# Designing a minibinder against a thioredoxin family protein

A tryptophan sits in a loop just ahead of the paired cysteines of our target, a thioredoxin family protein from Gammaproteobacteria. Its broad indole ring offers a surface for an 87-residue minibinder to lean on.

Target sequence: MTNLSIKALGITLALSFSVSAQALDLGQSAPEFSLPQLSTTQVNSLSQYRGKVVYLDFWASWCAPCRTSFPLLEKLYQSHKDQGFTLVAINMDEELEAANRFLKTYPATFDILRDAKGEWADAYGVETMPTSFIIDKKGVVRHIHSGFAKDDIADIEKMVTKLLAESL

Starting binder: MKKVYELETSEKGEKVIIEEDDDYDDDDNIKYYNVEVEKDGKKYKFEALVERDDDDNFFVEFAGDEDTQKLSIPLKRFIIRFLKSLQ

The two are predicted to dock like this:
Amino acid sequence: MTNLSIKALGITLALSFSVSAQALDLGQSAPEFSLPQLSTTQVNSLSQYRGKVVYLDFWASWCAPCRTSFPLLEKLYQSHKDQGFTLVAINMDEELEAANRFLKTYPATFDILRDAKGEWADAYGVETMPTSFIIDKKGVVRHIHSGFAKDDIADIEKMVTKLLAESL
Amino acid sequence: MKKVYELETSEKGEKVIIEEDDDYDDDDNIKYYNVEVEKDGKKYKFEALVERDDDDNFFVEFAGDEDTQKLSIPLKRFIIRFLKSLQ
């Protein structure tokens, strides 16, 4: 057996980011992200989706459950996009090419933004992947979903349709 | 011959063991690794694959949904960077 012991003692010098693992609670206003689109230089902010129910999904190309979720999320988006629903997927790959490769296999028509440094994942309290948030028409977090299993999509859709029926 | 890599992260008590998985003698462009993470007295085990494309870019995917979902994003990024460095 050959052991290659790598000196991979990474000393994390991240100053100031230990401030608060503030868990984002239900009923709070969602943090107001401002992030570039994956494929363009255009910046999207959460406020531009006000008046819509938003499914916000933090994902990466190396994420096994993300391969399961993306086709189901695309179907959910297509089913409700004309009723005031939108889906925003925030990519966390360090390298853009990895995200693009994933999307060749699992194409999506909803908005895809990029948070390569994880700044907004931190603001949302995302610790594991995938993590998703359902945000109502007023920008308030109504559901937080960690992980993804195929059977989750039915309960997600019920919540989306309930929130779509709410008035501003 | 299986190569084994033992890594310590910046987190106290967190250790990563990576072993080449020679049992999958597939495409020359895909390499498999068994990954074990020890953290807080618990062990997490999953598989990673590294694929090389036609332009010599490397891409990492994890398998083993339950265990990978329980690990932090910074740890997964560290493992990804390490696996790419082996190529």

Every structure and every change in binding described here is a computational prediction, not an experimental observation.

That tryptophan is the target's Trp62. Around it lie nonpolar Ala64, Pro65, Met92 and Met129, basic Arg67 and Arg101, and acidic Glu94, Glu95 and Glu127. The binder approaches with strands 4 and 5 and helices 1 and 2. Each candidate makes substitutions in the running best, initially the starting binder, and is compared with it.

## Glutamate 8 to arginine, glutamate 51 to tyrosine

The binder's Glu8 has no steady target contact, while its Glu51, on strand 4, forms a salt bridge with the target's Arg101. With both replaced, the modelled interaction gets weaker. Arg8 makes no lasting contact either, and Tyr51 rests against Arg101. Trading a charge pair for packing may cost something, though the substitutions are not separated.

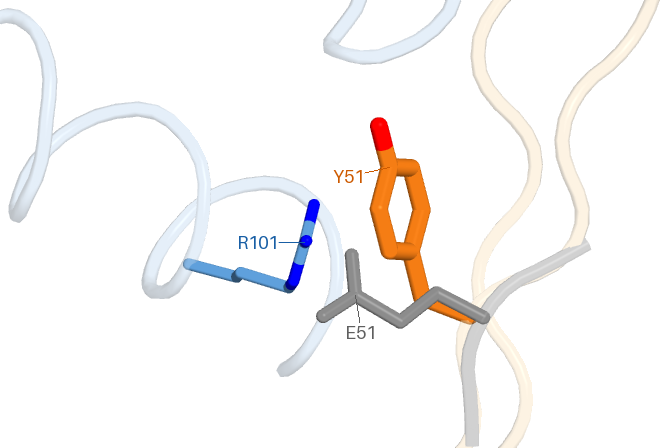
Glutamate 51 to tyrosine beside Arg101, with the old side chain gray, the new one orange and target residues blue. In every panel, a dashed line is a polar contact in that particular model; the discussion ignores those that don't recur across predictions.

## Arginine 77 to glutamine

From helix 2, the binder's Arg77 hydrogen-bonds to the target backbone at Met92 and Ala116 and lies against Glu94. The modelled interaction holds about level, and the starting binder stays. Gln77 only grazes the target's Trp62, Met92 and Glu94, so arginine's hydrogen bonds appear dispensable.

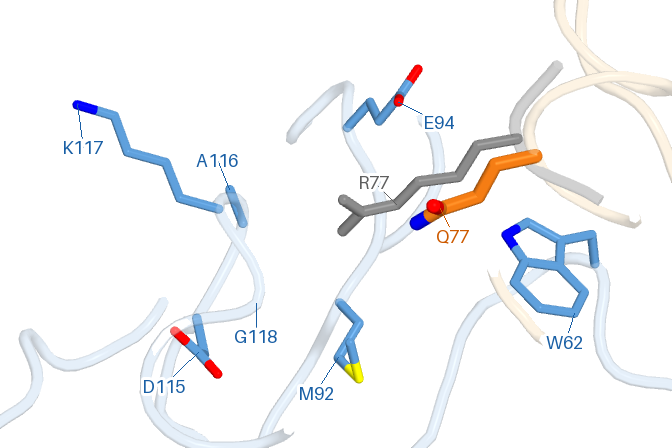
Arginine 77 to glutamine, with target residues including Trp62, Met92, Glu94 and Ala116.

## Proline 74 to lysine

The binder's Pro74, in helix 2, has no steady contact with the target. This substitution strengthens the modelled interaction and becomes the running best. Lys74 also lacks a steady contact, so its own contacts offer no explanation. Proline has no backbone amide hydrogen to donate, and replacing it may help the helix settle.

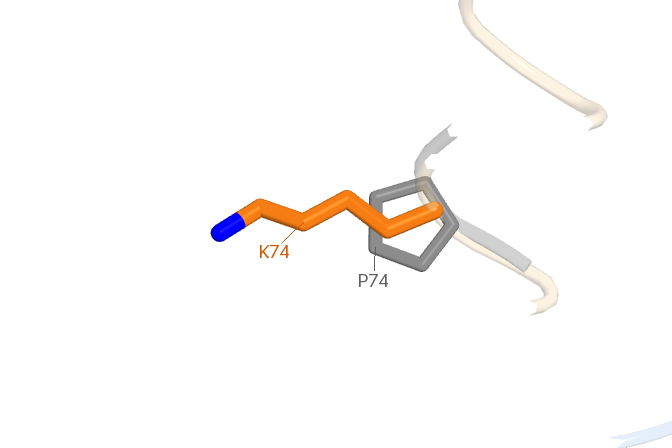
Proline 74 to lysine, with no target residue near enough to draw.

## Glutamate 51 to tryptophan, arginine 77 to tryptophan

The binder's Glu51 pairs with the target's Arg101, and Arg77 reaches Met92, Glu94 and Ala116. The modelled interaction gets much weaker. In a different pose, Trp51 meets the target's Ala64, while Trp77 lies against Trp62, Met92 and Glu94. The bulky rings may not fit the original arrangement, but either could be responsible.

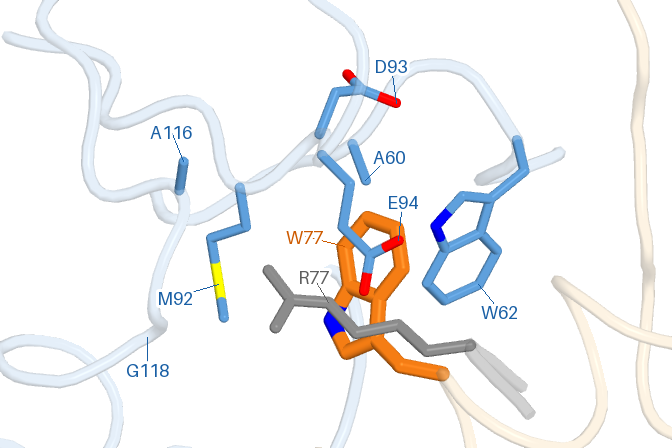
Arginine 77 to tryptophan, with target residues including Trp62, Met92 and Glu94.

## Phenylalanine 59 to glycine, leucine 71 to phenylalanine

On strand 5, the binder's Phe59 covers the target's Glu97, Ala98 and Arg101, while loop residue Leu71 brushes Glu127 and Thr128. A large weakening of the modelled interaction follows. The pose shifts, leaving Gly59 and Phe71 with only glancing contacts. Glu51 loses its salt bridge, and Gln69 loses a hydrogen bond to the target's Phe148 backbone. Removing the ring at 59 plausibly takes away a support.

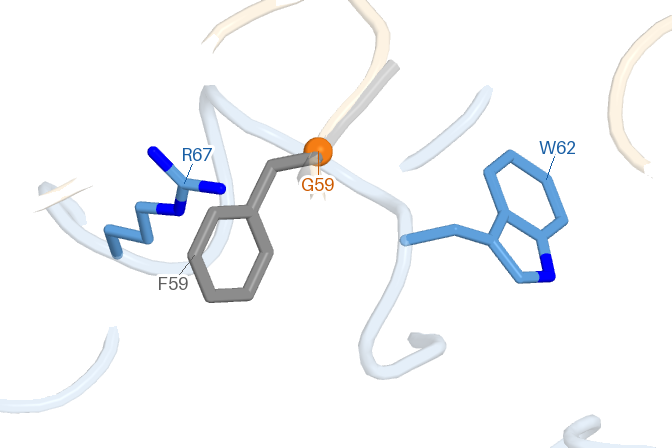
Phenylalanine 59 to glycine near the target's Trp62 and Arg67, with the old binder laid onto the new pose.

## Phenylalanine 59 to leucine, lysine 76 to arginine

The binder's Phe59 spans the target's Glu97, Ala98 and Arg101, and Lys76 lies on Trp62. Here the modelled interaction becomes far weaker. Leu59 keeps Ala98 and Arg101 but misses Glu97. Arg76 stays on Trp62 and adds a hydrogen bond to the Met129 backbone. Both candidates lacking Phe59 fare poorly, suggesting that the ring matters, although each carries another substitution.

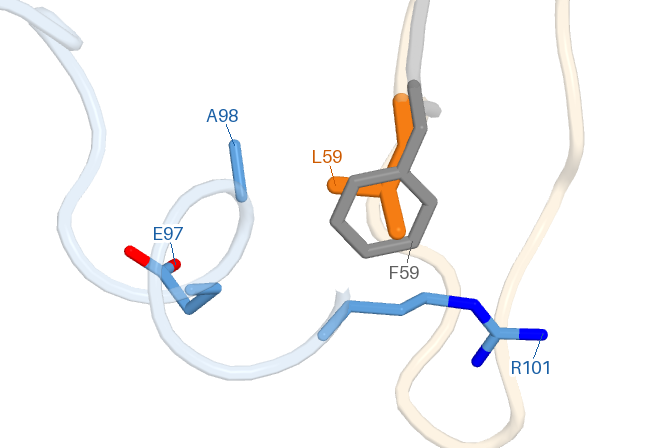
Phenylalanine 59 to leucine beside the target's Glu97, Ala98 and Arg101.

## Lysine 70 to glutamate, lysine 84 to arginine

The binder's Lys70, in helix 1, skims the target's Thr128, and Lys84, in helix 2, forms a salt bridge with Glu95. The modelled interaction weakens sharply. The pose is different: Glu70 has no steady partner, and Arg84 merely brushes the target's Ser61, Trp62 and Ala98. Since arginine preserves the charge at 84, the reversal at 70 is the likelier cause, perhaps through repulsion from the target's Glu127.

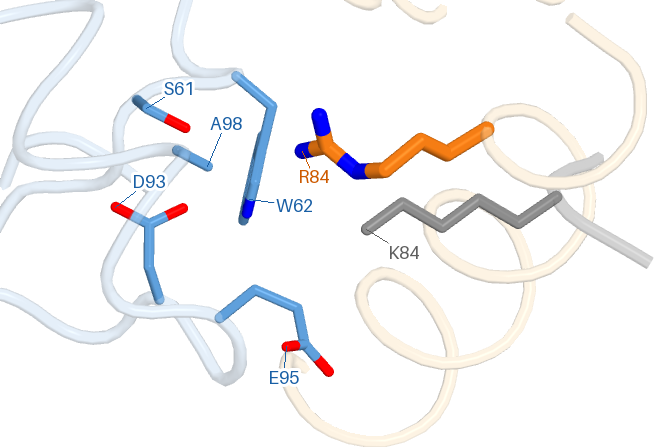
Lysine 84 to arginine, with target residues including Ser61, Trp62, Glu95 and Ala98.

## Isoleucine 73 to asparagine

In the running best, Ile73 of helix 2 nestles among the target's Trp62, Met92, Glu127, Thr128 and Met129, and its backbone hydrogen-bonds with that of Glu127. The modelled interaction gets much weaker. No reliable pose emerges, so Asn73 cannot be assigned contacts. A polar amide probably fills this largely nonpolar hollow poorly.

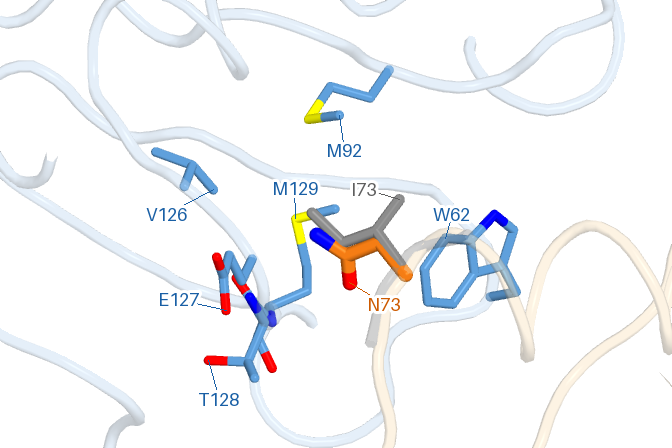
Isoleucine 73 to asparagine amid the target's Trp62, Met92 and Val126 through Met129.

## Glutamate 61 to glutamine

The binder's Glu61, on strand 5, makes a salt bridge with the target's Arg67. Removing its charge leaves the modelled interaction essentially unchanged, and the running best stands. Gln61 lightly touches the target's Ser61, Trp62 and Arg67, and the binder's Asp65 picks up Ala64. This salt bridge seems to contribute little, as is common when water competes for both charges.

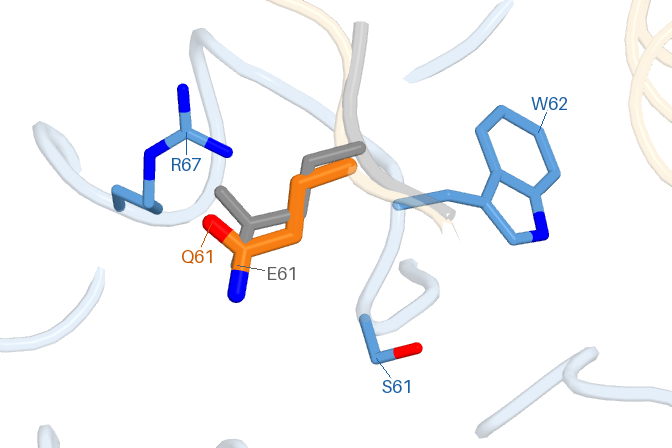
Glutamate 61 to glutamine beside the target's Ser61, Trp62 and Arg67.

## Aspartate 65 to histidine

In helix 1, the binder's Asp65 sits against the target's Pro65. The result is a weaker modelled interaction. His65 holds no steady contact, which suggests that the compact aspartate fits beside the proline better than a ring does.

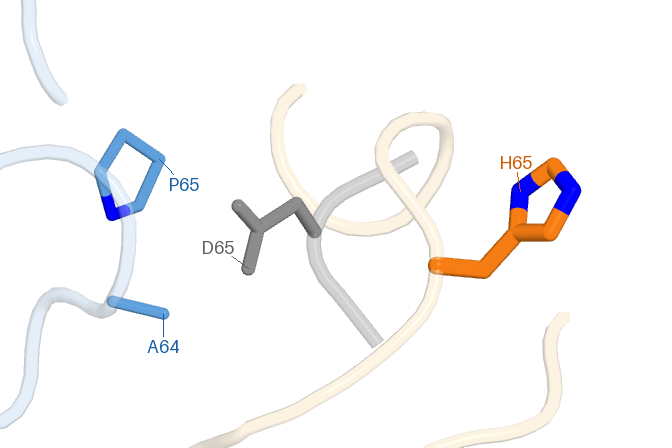
Aspartate 65 to histidine near the target's Ala64 and Pro65.

## Glutamine 69 to isoleucine, leucine 71 to histidine

The binder's Gln69 rests on the target's Pro65 and hydrogen-bonds to the Phe148 backbone, while Leu71 grazes Glu127 and Thr128. The modelled interaction stays about as strong, so neither substitution is kept.

The pose shifts, however. Ile69 only skims the target's Glu127, while His71 makes a backbone-to-backbone hydrogen bond with it. The binder's Glu51 switches from Arg101 to Arg67, Asp55 bonds to Thr105, Asn57 meets Arg101, and Phe59 leaves Glu97 and Ala98. The gains apparently offset the losses.

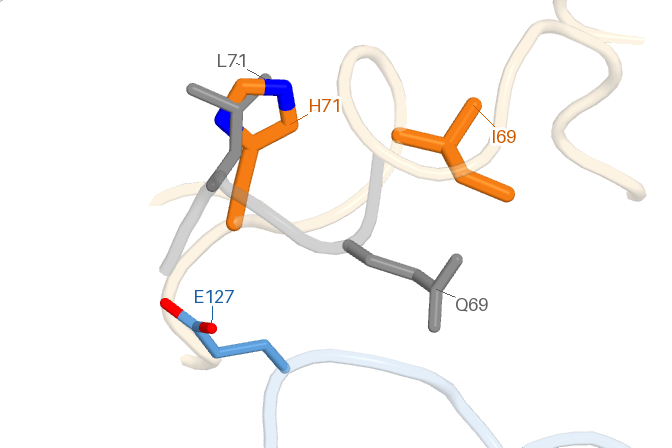
Glutamine 69 to isoleucine and leucine 71 to histidine near the target's Glu127, with the old binder laid onto the new pose.

## Isoleucine 73 to leucine

The binder's Ile73 fills the hollow lined by the target's Trp62, Met92 and Glu127 through Met129. With its isomer in place, the modelled interaction is far weaker. As with asparagine, no dependable pose is found. Leucine is similarly hydrophobic but branches one carbon farther from the backbone, as asparagine does, so shape probably matters here.

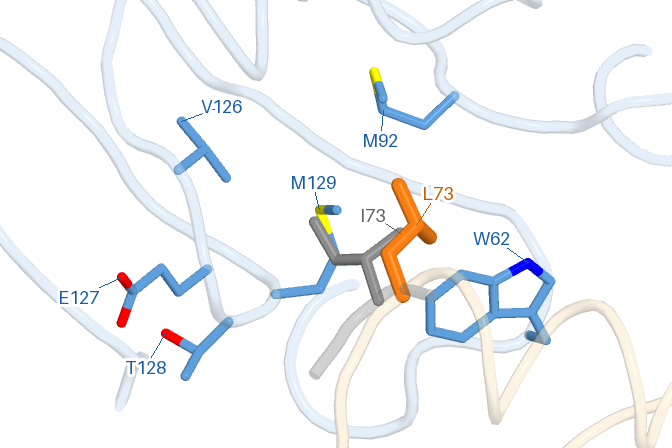
Isoleucine 73 to leucine amid the target's Trp62, Met92 and Val126 through Met129.

## Glutamate 51 to aspartate, glutamine 69 to serine

The binder's Glu51 reaches the target's Arg101, and Gln69 reaches Pro65 and Phe148. Shortening both greatly weakens the modelled interaction. In a shifted pose, Asp51 pairs with Arg67 and Ser69 just grazes Glu127 and Thr128. The binder's Asp55 and Asn57 gain contacts around the target's Arg101, Phe102 and Thr105, but Phe59 leaves its patch entirely. Unlike the shift with His71, this one brings no new backbone bond to Glu127, which may explain the difference.

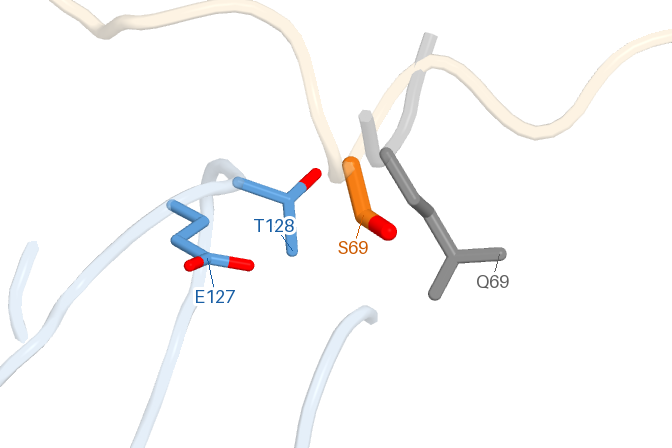
Glutamine 69 to serine near the target's Glu127 and Thr128, with the old binder laid onto the new pose.

## Glutamate 51 to glutamine, lysine 84 to arginine

The binder's Glu51 and Lys84 form salt bridges with the target's Arg101 and Glu95, respectively. Little changes in the modelled interaction, and the running best remains. Gln51 hydrogen-bonds to Arg101, Arg84 lies against Glu95 and keeps the bridge, and Asn57 gains Glu97. Reach and polarity may thus matter more than charge at 51. Arginine's acceptability at 84 also casts further suspicion on the earlier Glu70.

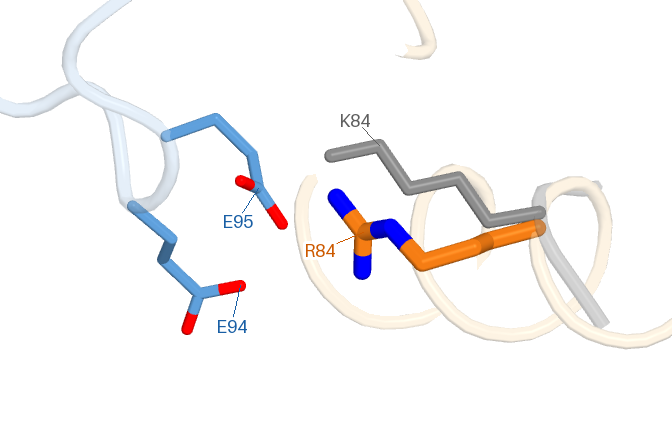
Lysine 84 to arginine beside the target's Glu94 and Glu95, with the old binder laid onto the new pose.

## Glutamate 61 to arginine, phenylalanine 62 to tyrosine

The binder's Glu61 pairs with the target's Arg67. Its neighbour Phe62 lies against the target's Trp62, and its backbone hydrogen-bonds to Trp62's backbone and to Arg67. The modelled interaction gets stronger, making this the running best.

Tyr62 retains those contacts and the binder's Asp65 gains Ala64, but Arg61 puts a positive charge near Arg67. The contacts do not readily explain the gain, and neither substitution can claim it alone.

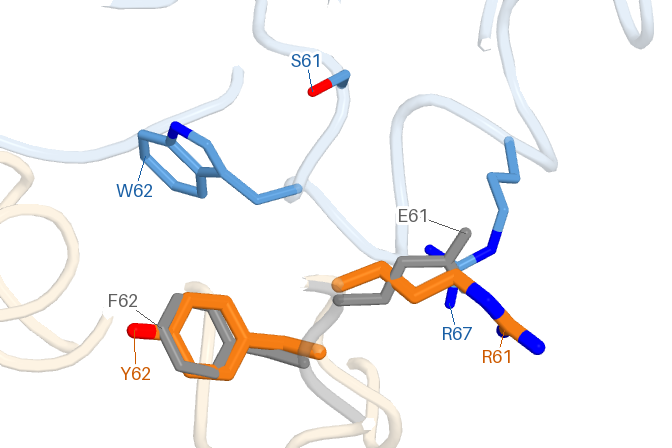
Phenylalanine 62 to tyrosine and glutamate 61 to arginine beside the target's Ser61, Trp62 and Arg67.

## Alanine 63 to leucine

On strand 5, the binder's Ala63 lightly touches the target's Ala64 and Arg67. Enlarging it makes the modelled interaction much weaker. Leu63 takes over the backbone hydrogen bond with the target's Trp62, while Tyr62 leaves that ring for Arg67. Arg61 gains a backbone bond to Arg67 and Asp53 a salt bridge with Arg101. The strand seems to slip out of register, at a cost these additions do not cover.

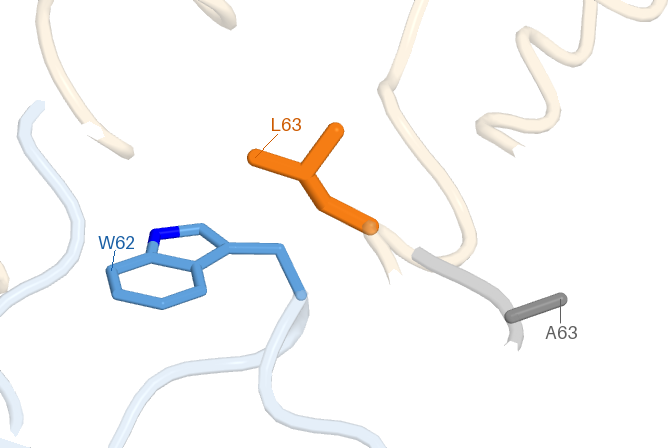
Alanine 63 to leucine near the target's Trp62, with the old binder laid onto the new pose.

## Lysine 76 to leucine, arginine 77 to glutamine

The binder's Lys76 lies on the target's Trp62, while Arg77 contacts Met92, Glu94 and Ala116. Together the substitutions give a stronger modelled interaction and a new running best. Leu76 and Gln77 both press against Trp62, and Gln77 hydrogen-bonds to the Met92 backbone. Glutamine alone changed little in the starting binder, so the gain may come from nonpolar leucine against the indole, or from the combination.

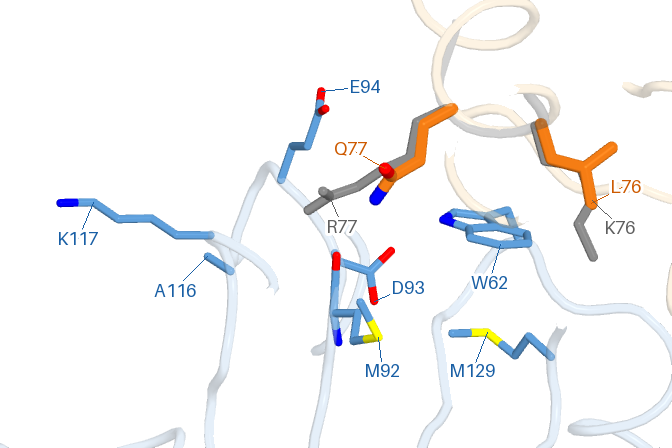
Arginine 77 to glutamine and lysine 76 to leucine, with target residues including Trp62, Met92, Glu94 and Met129.

## Alanine 63 to glutamine

The binder's Ala63 skims the target's Ala64 and Arg67. The modelled interaction is about the same, and alanine stays. Gln63 makes the same faint contacts. Size alone therefore seems not to explain leucine's effect, since a flexible, polar side chain may simply turn toward water.

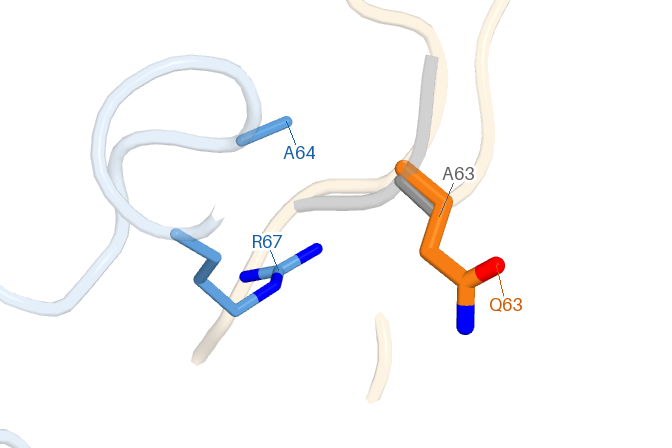
Alanine 63 to glutamine beside the target's Ala64 and Arg67.

## The resulting design

The best design overall carries glutamate 61 to arginine, phenylalanine 62 to tyrosine, proline 74 to lysine, lysine 76 to leucine and arginine 77 to glutamine. Its modelled interaction is far stronger than the starting binder's, and its interface is predicted with confidence.

Final binder: MKKVYELETSEKGEKVIIEEDDDYDDDDNIKYYNVEVEKDGKKYKFEALVERDDDDNFFVRYAGDEDTQKLSIKLLQFIIRFLKSLQ

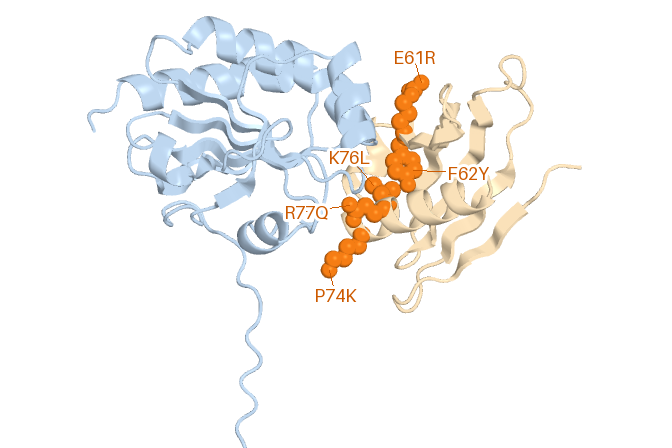
The whole final complex, with the target pale blue, the binder pale orange and side chains that differ from the start as orange spheres.

## What this target wants

The predictions favor enclosing the target's Trp62 with the binder's Tyr62, Ile73, Leu76, Gln77 and Ile80. Position 73 appears to need isoleucine's particular shape, while 62 suits an aromatic residue whose backbone stays paired with the target's. They also favor Phe59 over the target's Ala98 and Arg101, compact Asp65 against Pro65, and lysine over proline at 74.

Around that core, the models favor glutamate or glutamine at binder position 51, reaching the target's Arg101, and retain positive side chains at 81 and 84, facing Glu94 and Glu95. An acid opposite the target's Arg67 appears unnecessary.

They disfavor leucine or asparagine at 73, leucine at 63 and histidine at 65. Less certainly, because these changes come in pairs, they argue against shrinking Phe59, placing large rings at 51 or 77, shortening 51 and 69 together, or putting a negative charge at 70.